# Editing a minibinder against a sigma factor domain protein

A protein surface that mixes aromatic rings with lysines and arginines poses a double problem: a binder must cover the nonpolar atoms while leaving the charges solvated or paired. The target here is an RNA polymerase sigma factor 70 region 4 type 2 domain-containing protein from Verrucomicrobiae, and the binder has 63 residues and two helices.

Target: MRRKPLSYRDRVEISQRKICHESGVKSYNIFVGDTSTETEADLVTRVQSGELEAYEELLSLHSTHLRAFIAMKLPIPHLIDEIAHETFVFAHRHIMDFEAGTDFGKWLRAIAFNLVRKETLRHQRLSKNQEKFLEHHLVQQAGKGEFAPESPTMVYLEECLQRLPDKQRELLNHKYTLSESSREIAEAFQQSEAWVRTTLCRIRTSLRQCIEHKIEASPEPV

Starting binder: MKSKFFKMYEEYEAYYEEYEKKFKELLESGNIEELIKLIKEFNKKGGEMKDGILEQFEKEYKQ

Computed backbone of the complex, before any changes:
Amino acid sequence: MRRKPLSYRDRVEISQRKICHESGVKSYNIFVGDTSTETEADLVTRVQSGELEAYEELLSLHSTHLRAFIAMKLPIPHLIDEIAHETFVFAHRHIMDFEAGTDFGKWLRAIAFNLVRKETLRHQRLSKNQEKFLEHHLVQQAGKGEFAPESPTMVYLEECLQRLPDKQRELLNHKYTLSESSREIAEAFQQSEAWVRTTLCRIRTSLRQCIEHKIEASPEPV
Amino acid sequence: MKSKFFKMYEEYEAYYEEYEKKFKELLESGNIEELIKLIKEFNKKGGEMKDGILEQFEKEYKQ
């Protein structure tokens, strides 16, 4: 379970480590870790010279964050493991293409990003005659643990829309799909324009709270 | 020296962060119409960027 105010890397810098050293946060990691005082850039350089055990340390530093990144985009447990493994194998094979001293974690995420995309596209091709079903599924049942749409915020909005009472959802359809004025909506619902404005305000508040709750319940890095 | 696919990924990451900032601002203001427009725009442009990144990635590592 992760603490929301701090990233995974910040959580690894636990109070014990910070308590032991009052100066820079990087010093805490160096003094407490199983590795010597070695930096990430030094580990990369050792891997580039052929030292496999340095790569095991790089894996341990990045595995949890990488898996969280993959899970955000592809919440299917066995595929998360497979893509994480493939990412590390790929990165090791092409480590000479990485510039030591730059952000290795971001480079891993860039590789995983493409592997996830490749897997998503492969799945779509294999399910072509179900493409209409998949499109319908993404609109109405997004977030059920299959292939996620491009952005989780679209899933949150759709889920929150489905929670609205039927009359409120109908009002939104008149406002945003049919592009009706408040007067036209008031006539359609046999209500005042003031009622329409008040009801839209309540709907917006309800959607905001619902979406914010979903965002806070899933504090994933990008 | 960073590869081209990696630079393209960094551009997408910056675009994604900008999208999230705008999403939060529109959500807090309750401007649902603009939020829907933002999501549609992001899905279209984001999808194009992701396709370009994958194409470049495969070009660099399959040749």
């Amino acid at each position: 379970m992760r603490r929301k105010p701090l990233s995974y890397r910040d959580r690894v810098e636990i109070s014990q480590r910070k308590i032991c050293h009052e100066s820079g946060v990087k010093s805490y990691n160096i003094f407490v870790g199983d590795t010597s005082t070695e930096t990430e850039a030094d580990l990369v350089t050792r891997v580039q010279s052929g030292e496999l055990e340095a790569y095991e340390e790089l894996l341990s530093l990045h595995s949890t964050h990488l898996r969280a990144f993959i899970a955000m985009k592809l919440p299917i447990p066995h595929l998360i493991d497979e893509i994480a493994h493939e990412t590390f194998v790929f990165a090791h094979r092409h480590i000479m293409d990485f510039e030591a001293g730059t952000d290795f974690g971001k480079w891993l995420r860039a590789i995983a990003f493409n592997l996830v995309r490749k897997e998503t596209l492969r799945h779509q091709r294999l399910s072509k005659n179900q493409e209409k079903f998949l499109e319908h599924h993404l609109v109405q049942q997004a977030g059920k643990g299959e292939f996620a749409p491009e952005s989780p915020t679209m899933v949150y909005l759709e889920e929150c829309l489905q929670r609205l009472p039927d009359k409120q959802r109908e009002l939104l359809n008149h406002k945003y799909t049919l592009s009706e004025s408040s007067r036209e909506i008031a006539e359609a619902f046999q209500q005042s324009e003031a009622w329409v404005r008040t009801t839209l305000c309540r709907i917006r508040t309800s959607l905001r709270q619902c979406i914010e709750h979903k965002i806070e319940a899933s504090p994933e890095p990008v | 020296m960073k590869s081209k696919f990696f630079k393209m990924y960094e551009e997408y990451e910056a675009y994604y962060e900008e999208y999230e900032k705008k999403f939060k601002e529109l959500l807090e203001s309750g401007n649902i119409e603009e939020l829907i427009k933002l999501i549609k725009e992001f899905n279209k442009k984001g999808g194009e960027m992701k396709d370009g990144i994958l194409e470049q990635f495969e070009k660099e590592y399959k040749q």

All structures and binding effects, however plausible, are computed rather than measured. Each trial edits the incumbent, the best design so far, and is compared with it. Edited residues are the binder's, and their contact partners are the target's.

## Along the first helix

Trial 1 makes L27D, replacing a leucine that rests against target Arg208, Ile211 and Glu212. With it applied, predicted binding is reduced. No reliable pose emerges, perhaps because nonpolar contact is lost without compensation in this design.

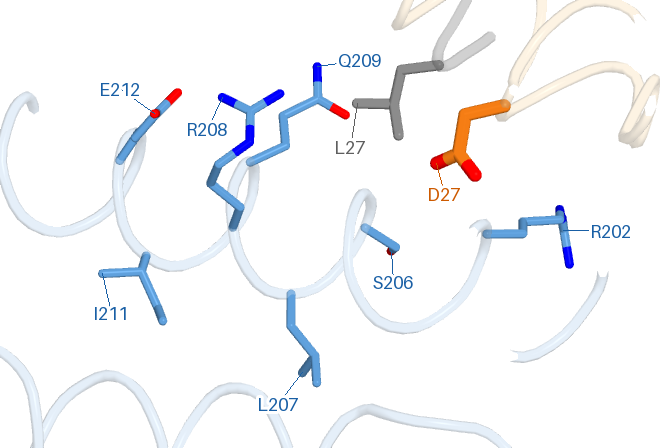
L27D with target Arg208, Ile211 and Glu212; the old side chain is gray, the new one orange and the target's residues blue. Each close-up shows one of several predicted models, with close polar atoms joined by dashes; only those that persist from model to model count as bonds in the text.

Trial 2 makes Y16E/K40D. Tyr16 grazes Pro152, and Lys40 has no steady partner. Here modelled affinity climbs, and both edits are carried forward. The pose shifts, Glu16 forms a salt bridge with Lys73, and binder Glu33 forms another with Arg204. Added negative charge plausibly suits this basic surface, though neither edit is isolated.

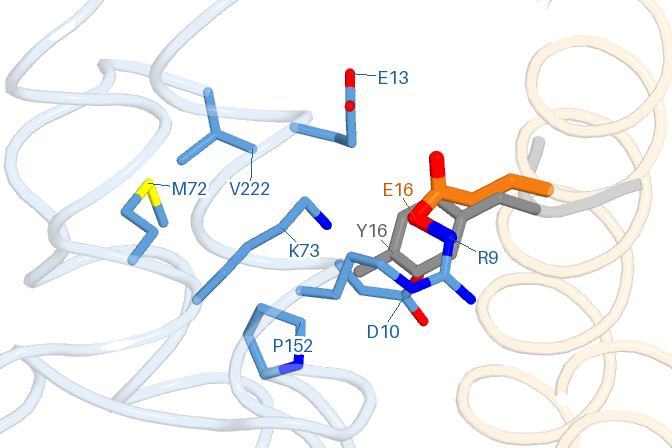
Y16E with target Met72, Lys73 and Pro152.

Trial 3 makes F6P/E20M. Phe6 lies against Lys106, Trp107 and Ala110, while Glu20 lacks lasting contacts. Affinity is expected to fall sharply. The binder cannot be placed confidently; proline probably disrupts the helix as well as removing the ring.

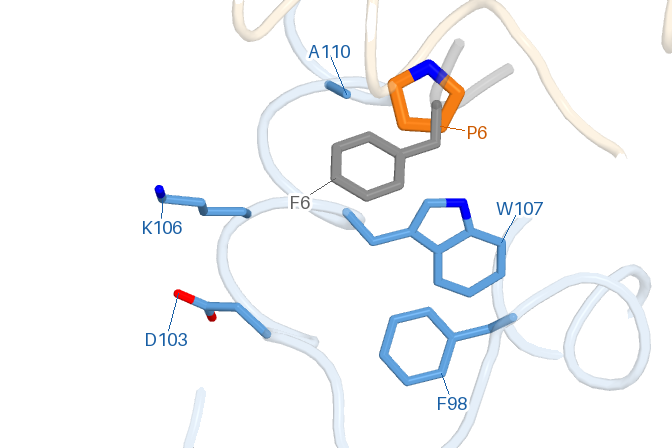
F6P with target Lys106, Trp107 and Ala110.

Trial 4, E20Q/F23H, changes the unengaged Glu20 and a ring touching Thr153. With these applied, predicted binding is weakened. The pose shifts and neither new residue finds a steady partner. Lost hydrophobicity or lost charge could be responsible.

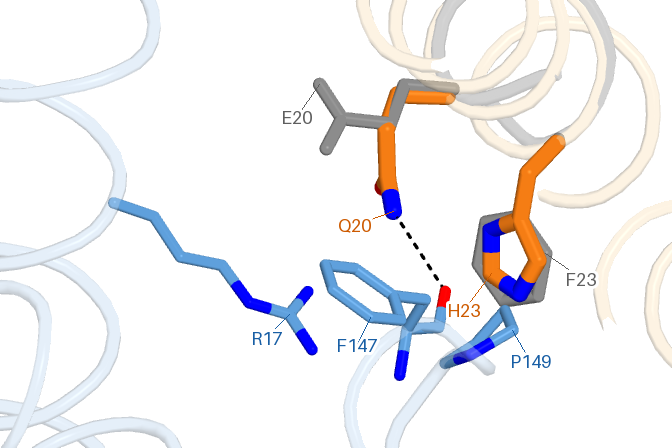
E20Q/F23H with target Arg17, Phe147 and Pro149, the old binder laid onto the new pose.

## The second helix, the loop and the middle of the interface

Trial 5, K50W, replaces a lysine that contacts Phe113 and the like-charged Arg117. Where it is made, computed affinity drops steeply. No dependable pose results, so the bulky indole may cost more than any relief of repulsion gains.

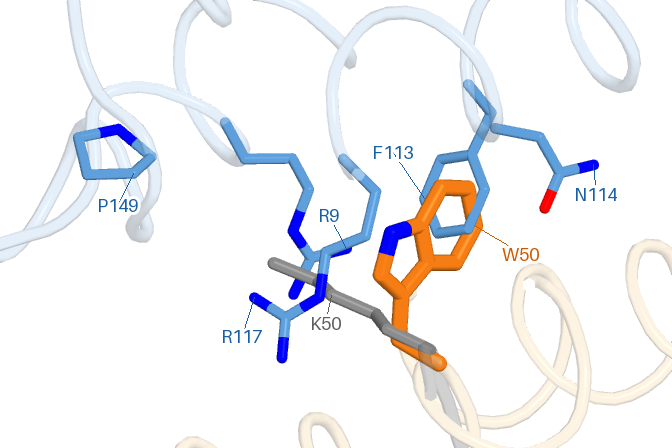
K50W laid onto the earlier pose, with target Phe113, Asn114 and Arg117.

Trial 6, G30Q, alters a loop glycine that skims Arg208. Affinity is expected to stay about level, and the incumbent stands. In a shifted pose, Gln30 meets Arg204 while binder Glu33 loses its bridge to that arginine, possibly an even exchange.

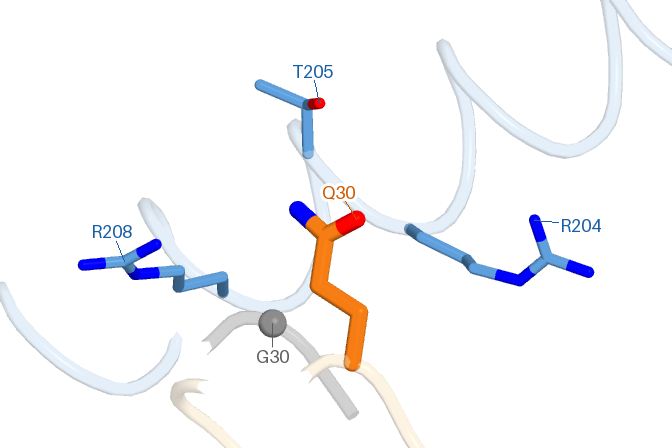
G30Q with target Arg204, Thr205 and Arg208.

Trial 7 makes Y19P/N43E. Tyr19 lightly touches Ser151 and Thr153, as Asn43 does Glu150 and Met154. With both applied, predicted binding is greatly reduced. The pose is uncertain; a mid-helix proline and an acid near target Glu150 are both plausible causes.

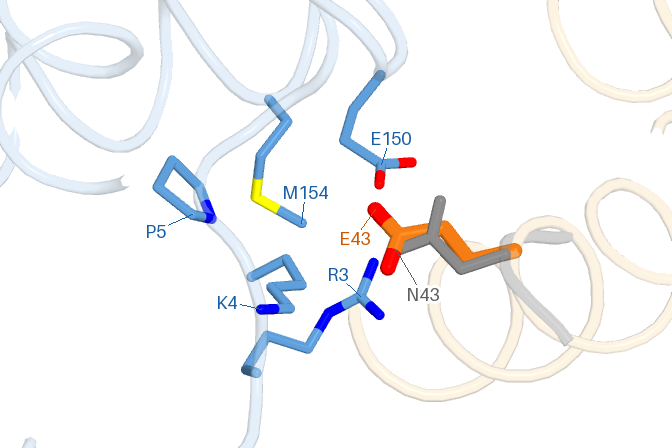
N43E laid onto the earlier pose, with target Glu150 and Met154.

## The two ends of the first helix

Trial 8, F5R, replaces a ring lying on Ala110. Where it is made, modelled affinity plunges. No trustworthy pose is found, and arginine probably fits poorly in this largely nonpolar patch.

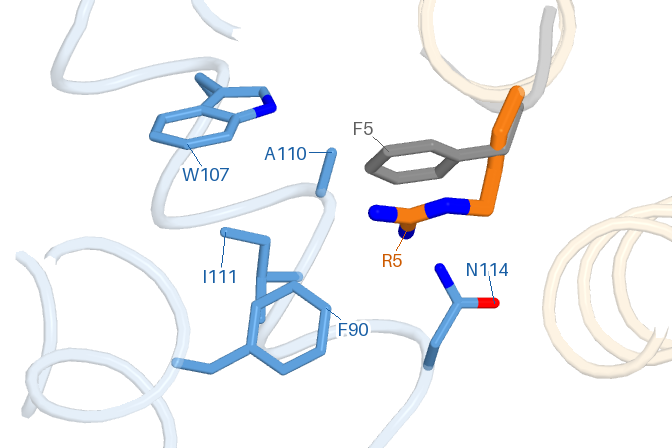
F5R laid onto the earlier pose, with target Phe90, Trp107 and Ala110.

Trial 9 makes L27D in the design carrying Y16E/K40D, where Leu27 contacts Arg208 and Ile211. Affinity is expected to increase, and the edit is kept. The binder settles differently: Asp27 bridges to Arg202 and binder Glu20 to Arg208, while binder Phe23 moves from Thr153 to Cys201. The contrast with trial 1 suggests that the earlier pair of edits makes this arrangement accessible.

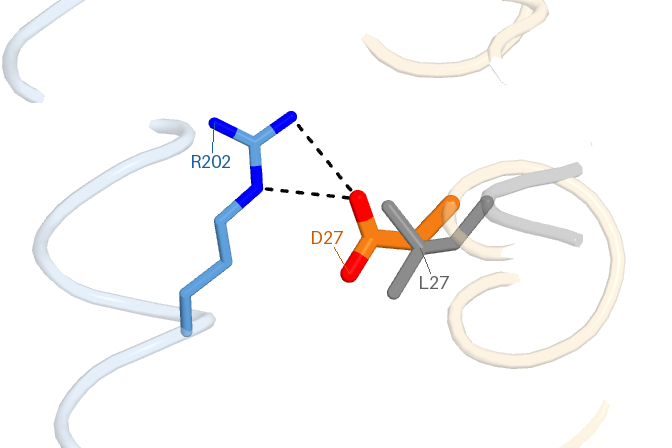
L27D with target Arg202, the old binder laid onto the new pose.

Trial 10 makes F6I/E13S. Phe6 contacts Lys106 and Trp107, and Glu13 pairs with Lys106 and Arg109. With these applied, predicted binding is much weaker. Ile6 retains only Trp107 and Ser13 has no steady partner, so reduced packing and lost salt bridges may both contribute.

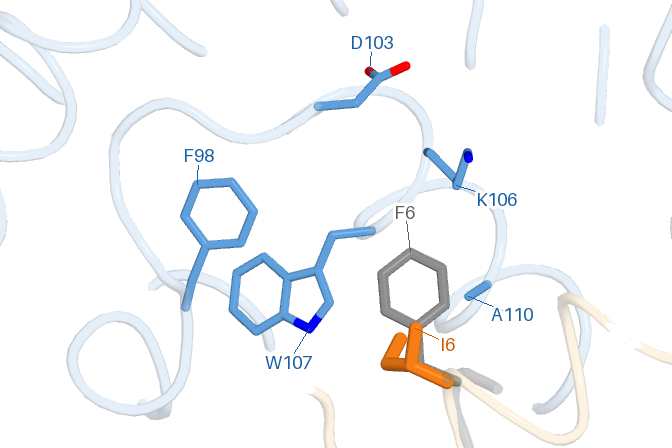
F6I with target Phe98, Lys106 and Trp107.

## Around target Arg117 and Arg202

Trial 11 makes I39V/L54F. Ile39 contacts Arg197, Thr198 and Cys201; Leu54 lies along Asn114, Arg117 and Lys118, with a backbone hydrogen bond to Asn114. Here computed affinity climbs, giving a new incumbent. Val39 stays against Arg197, and Phe54 keeps the leucine's neighbours without the hydrogen bond. The contacts do not explain the gain, though a ring may cover the long basic side chains better.

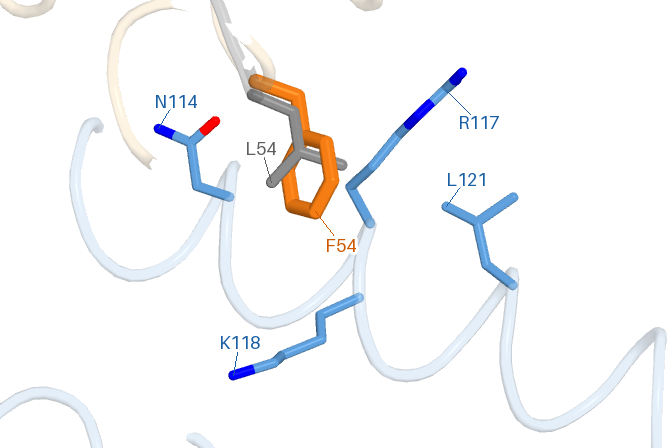
L54F with target Asn114, Arg117, Lys118 and Leu121.

Trial 12 makes D27E/K50F. Asp27 nestles against Arg202 in a salt bridge, and Lys50 touches Phe113. Affinity is expected to decrease greatly. Glu27 keeps the bridge, but neither it nor binder Phe23 now packs against Arg202; Phe50 meets Phe113 and Arg117. The longer acid may loosen the fit, or position 50 may resist aromatics, as trial 5 suggests.

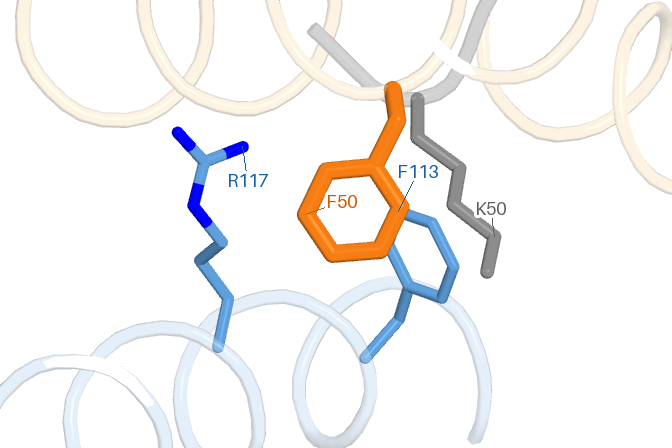
K50F with target Phe113 and Arg117.

Trial 13, D27Q/D40Q, replaces aspartates paired with Arg202 and Arg197, respectively. With both applied, predicted binding is severely reduced. Gln27 only brushes Arg202, and Gln40 only Ala194. Neutral amides apparently cannot replace this pair of charges.

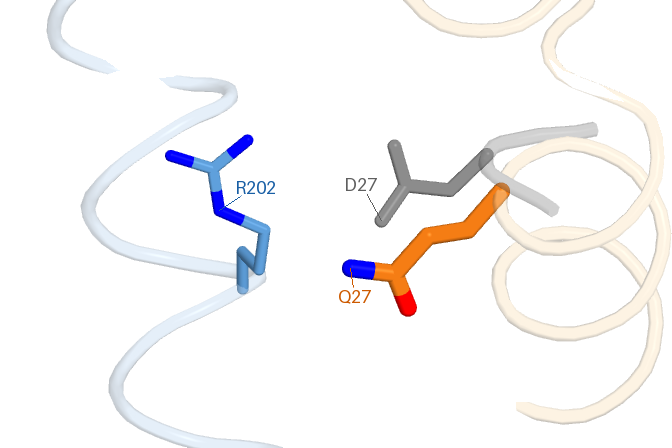
D27Q with target Arg202.

Trial 14 makes I36E/F54Y. Ile36 touches Ala194, and Phe54 covers Asn114, Arg117 and Lys118. Modelled affinity is roughly preserved, and the incumbent stays. Both new residues keep the same partners, suggesting room for polar groups at these sites.

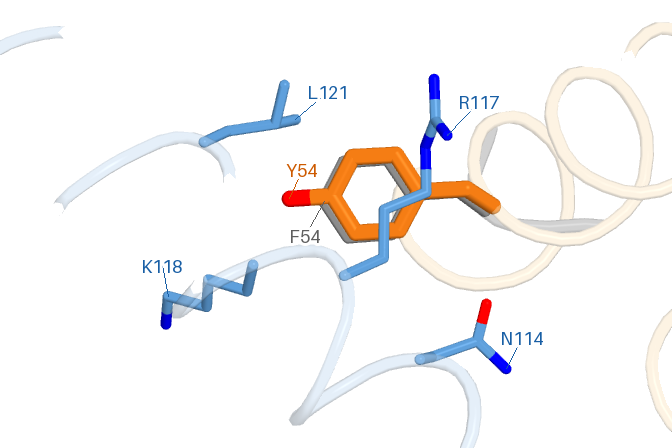
F54Y with target Asn114, Arg117, Lys118 and Leu121.

## Around target Trp107 and Arg197

Trial 15 makes F6V/Y9W. Phe6 sits among Phe98, Lys106, Trp107 and Ala110, and Tyr9 against Lys106, Arg109, Ala110 and Phe113. Affinity is expected to fall a long way. No convincing pose remains; valine may underfill one site, or tryptophan crowd the other.

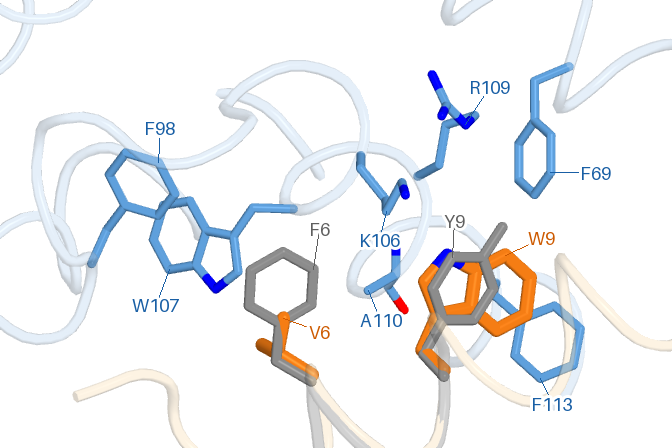
F6V/Y9W laid onto the earlier pose, with target Trp107, Ala110 and Phe113.

Trial 16 makes S3P/N43Y. Ser3 has no steady contact, and Asn43 just reaches Arg197. With these applied, predicted binding is enhanced, and both join the incumbent. Pro3 rests on Asp97 and Trp107, binder Phe5 gains Trp107, and Tyr43 lies against Arg197, although binder Met1 and Lys2 lose contacts. Added packing at either site could account for the gain. Unlike the earlier prolines, this one occupies a loop, where its rigidity is probably easier to accommodate.

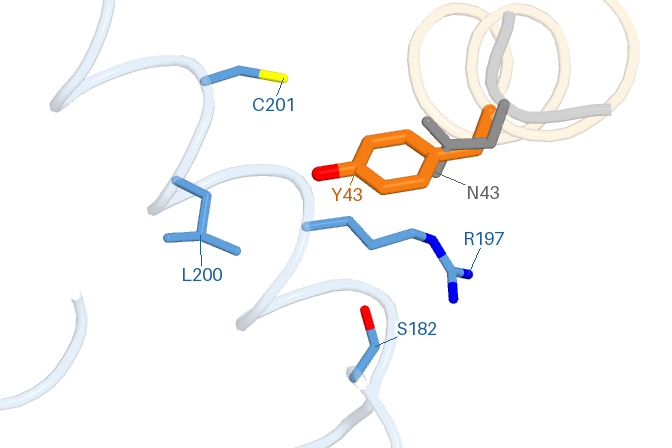
N43Y with target Arg197, Leu200 and Cys201.

Trial 17 makes E10N/F23M. Glu10 contacts Lys106, and Phe23 contacts Cys201 and Arg202. Where these are made, computed affinity declines. Asn10 only grazes Lys106, and Met23 skims Cys201 and Thr205, suggesting a looser fit at both sites.

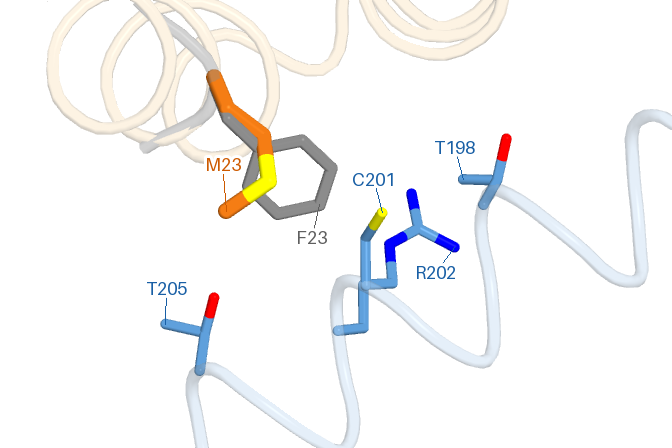
F23M with target Cys201, Arg202 and Thr205.

Trial 18 makes E16Q/Y43M. Glu16 pairs with Lys73, and Tyr43 leans on Arg197. Affinity is expected to decrease sharply. Gln16 hardly reaches Lys73, while Met43 still contacts Arg197. The lost salt bridge is a plausible cause, but the missing ring may also matter.

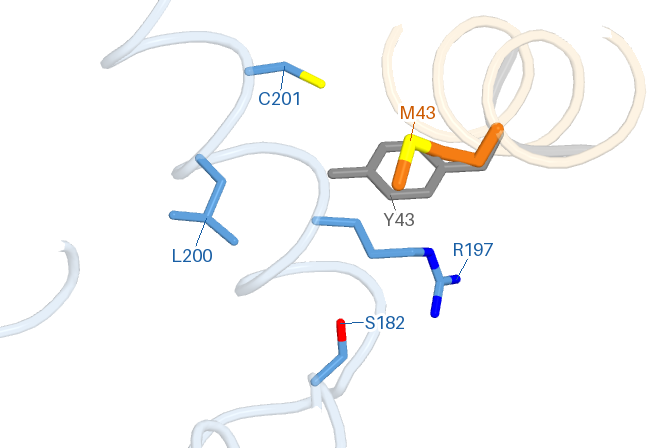
Y43M with target Arg197, Leu200 and Cys201.

## What the target wants from a binder

The best design comes from trial 16. It carries S3P/Y16E/L27D/I39V/K40D/N43Y/L54F, has a confidently modelled interface, and is predicted to bind far better than the start.

Final binder: MKPKFFKMYEEYEAYEEEYEKKFKELDESGNIEELIKLVDEFYKKGGEMKDGIFEQFEKEYKQ

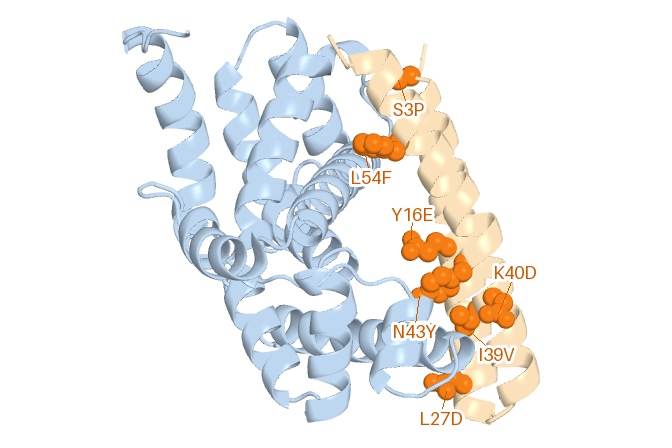
The final complex, with the target pale blue, the binder pale orange and side chains that differ from the start as orange spheres.

The predictions favor aromatic residues along the target helix running from Lys106 to Leu121: binder Phe5, Phe6 and Tyr9 around Ala110, and phenylalanine or perhaps tyrosine at position 54. Binder Phe57 and Tyr61 extend this surface to Phe90, though neither is tested. Elsewhere, the favored design places its Phe23 against Cys201 and Arg202, its Val39 and Tyr43 against Arg197, and its loop Pro3 against Trp107.

They also favor acids facing the target's basic residues. Binder Glu13 pairs with Lys106 and Arg109, Glu16 with Lys73, Glu20 with Arg208, Asp27 with Arg202, Asp40 with Arg197, and Asp51 with Arg117. Context matters, since Asp27 is predicted to help only once Y16E/K40D is present.

The predictions disfavor arginine at binder position 5 and aromatic bulk at 50. On the less direct evidence of paired edits, they also disfavor proline within the first helix, replacing the rings at 6 and 23, lengthening Asp27, and neutralizing the salt-bridging acids.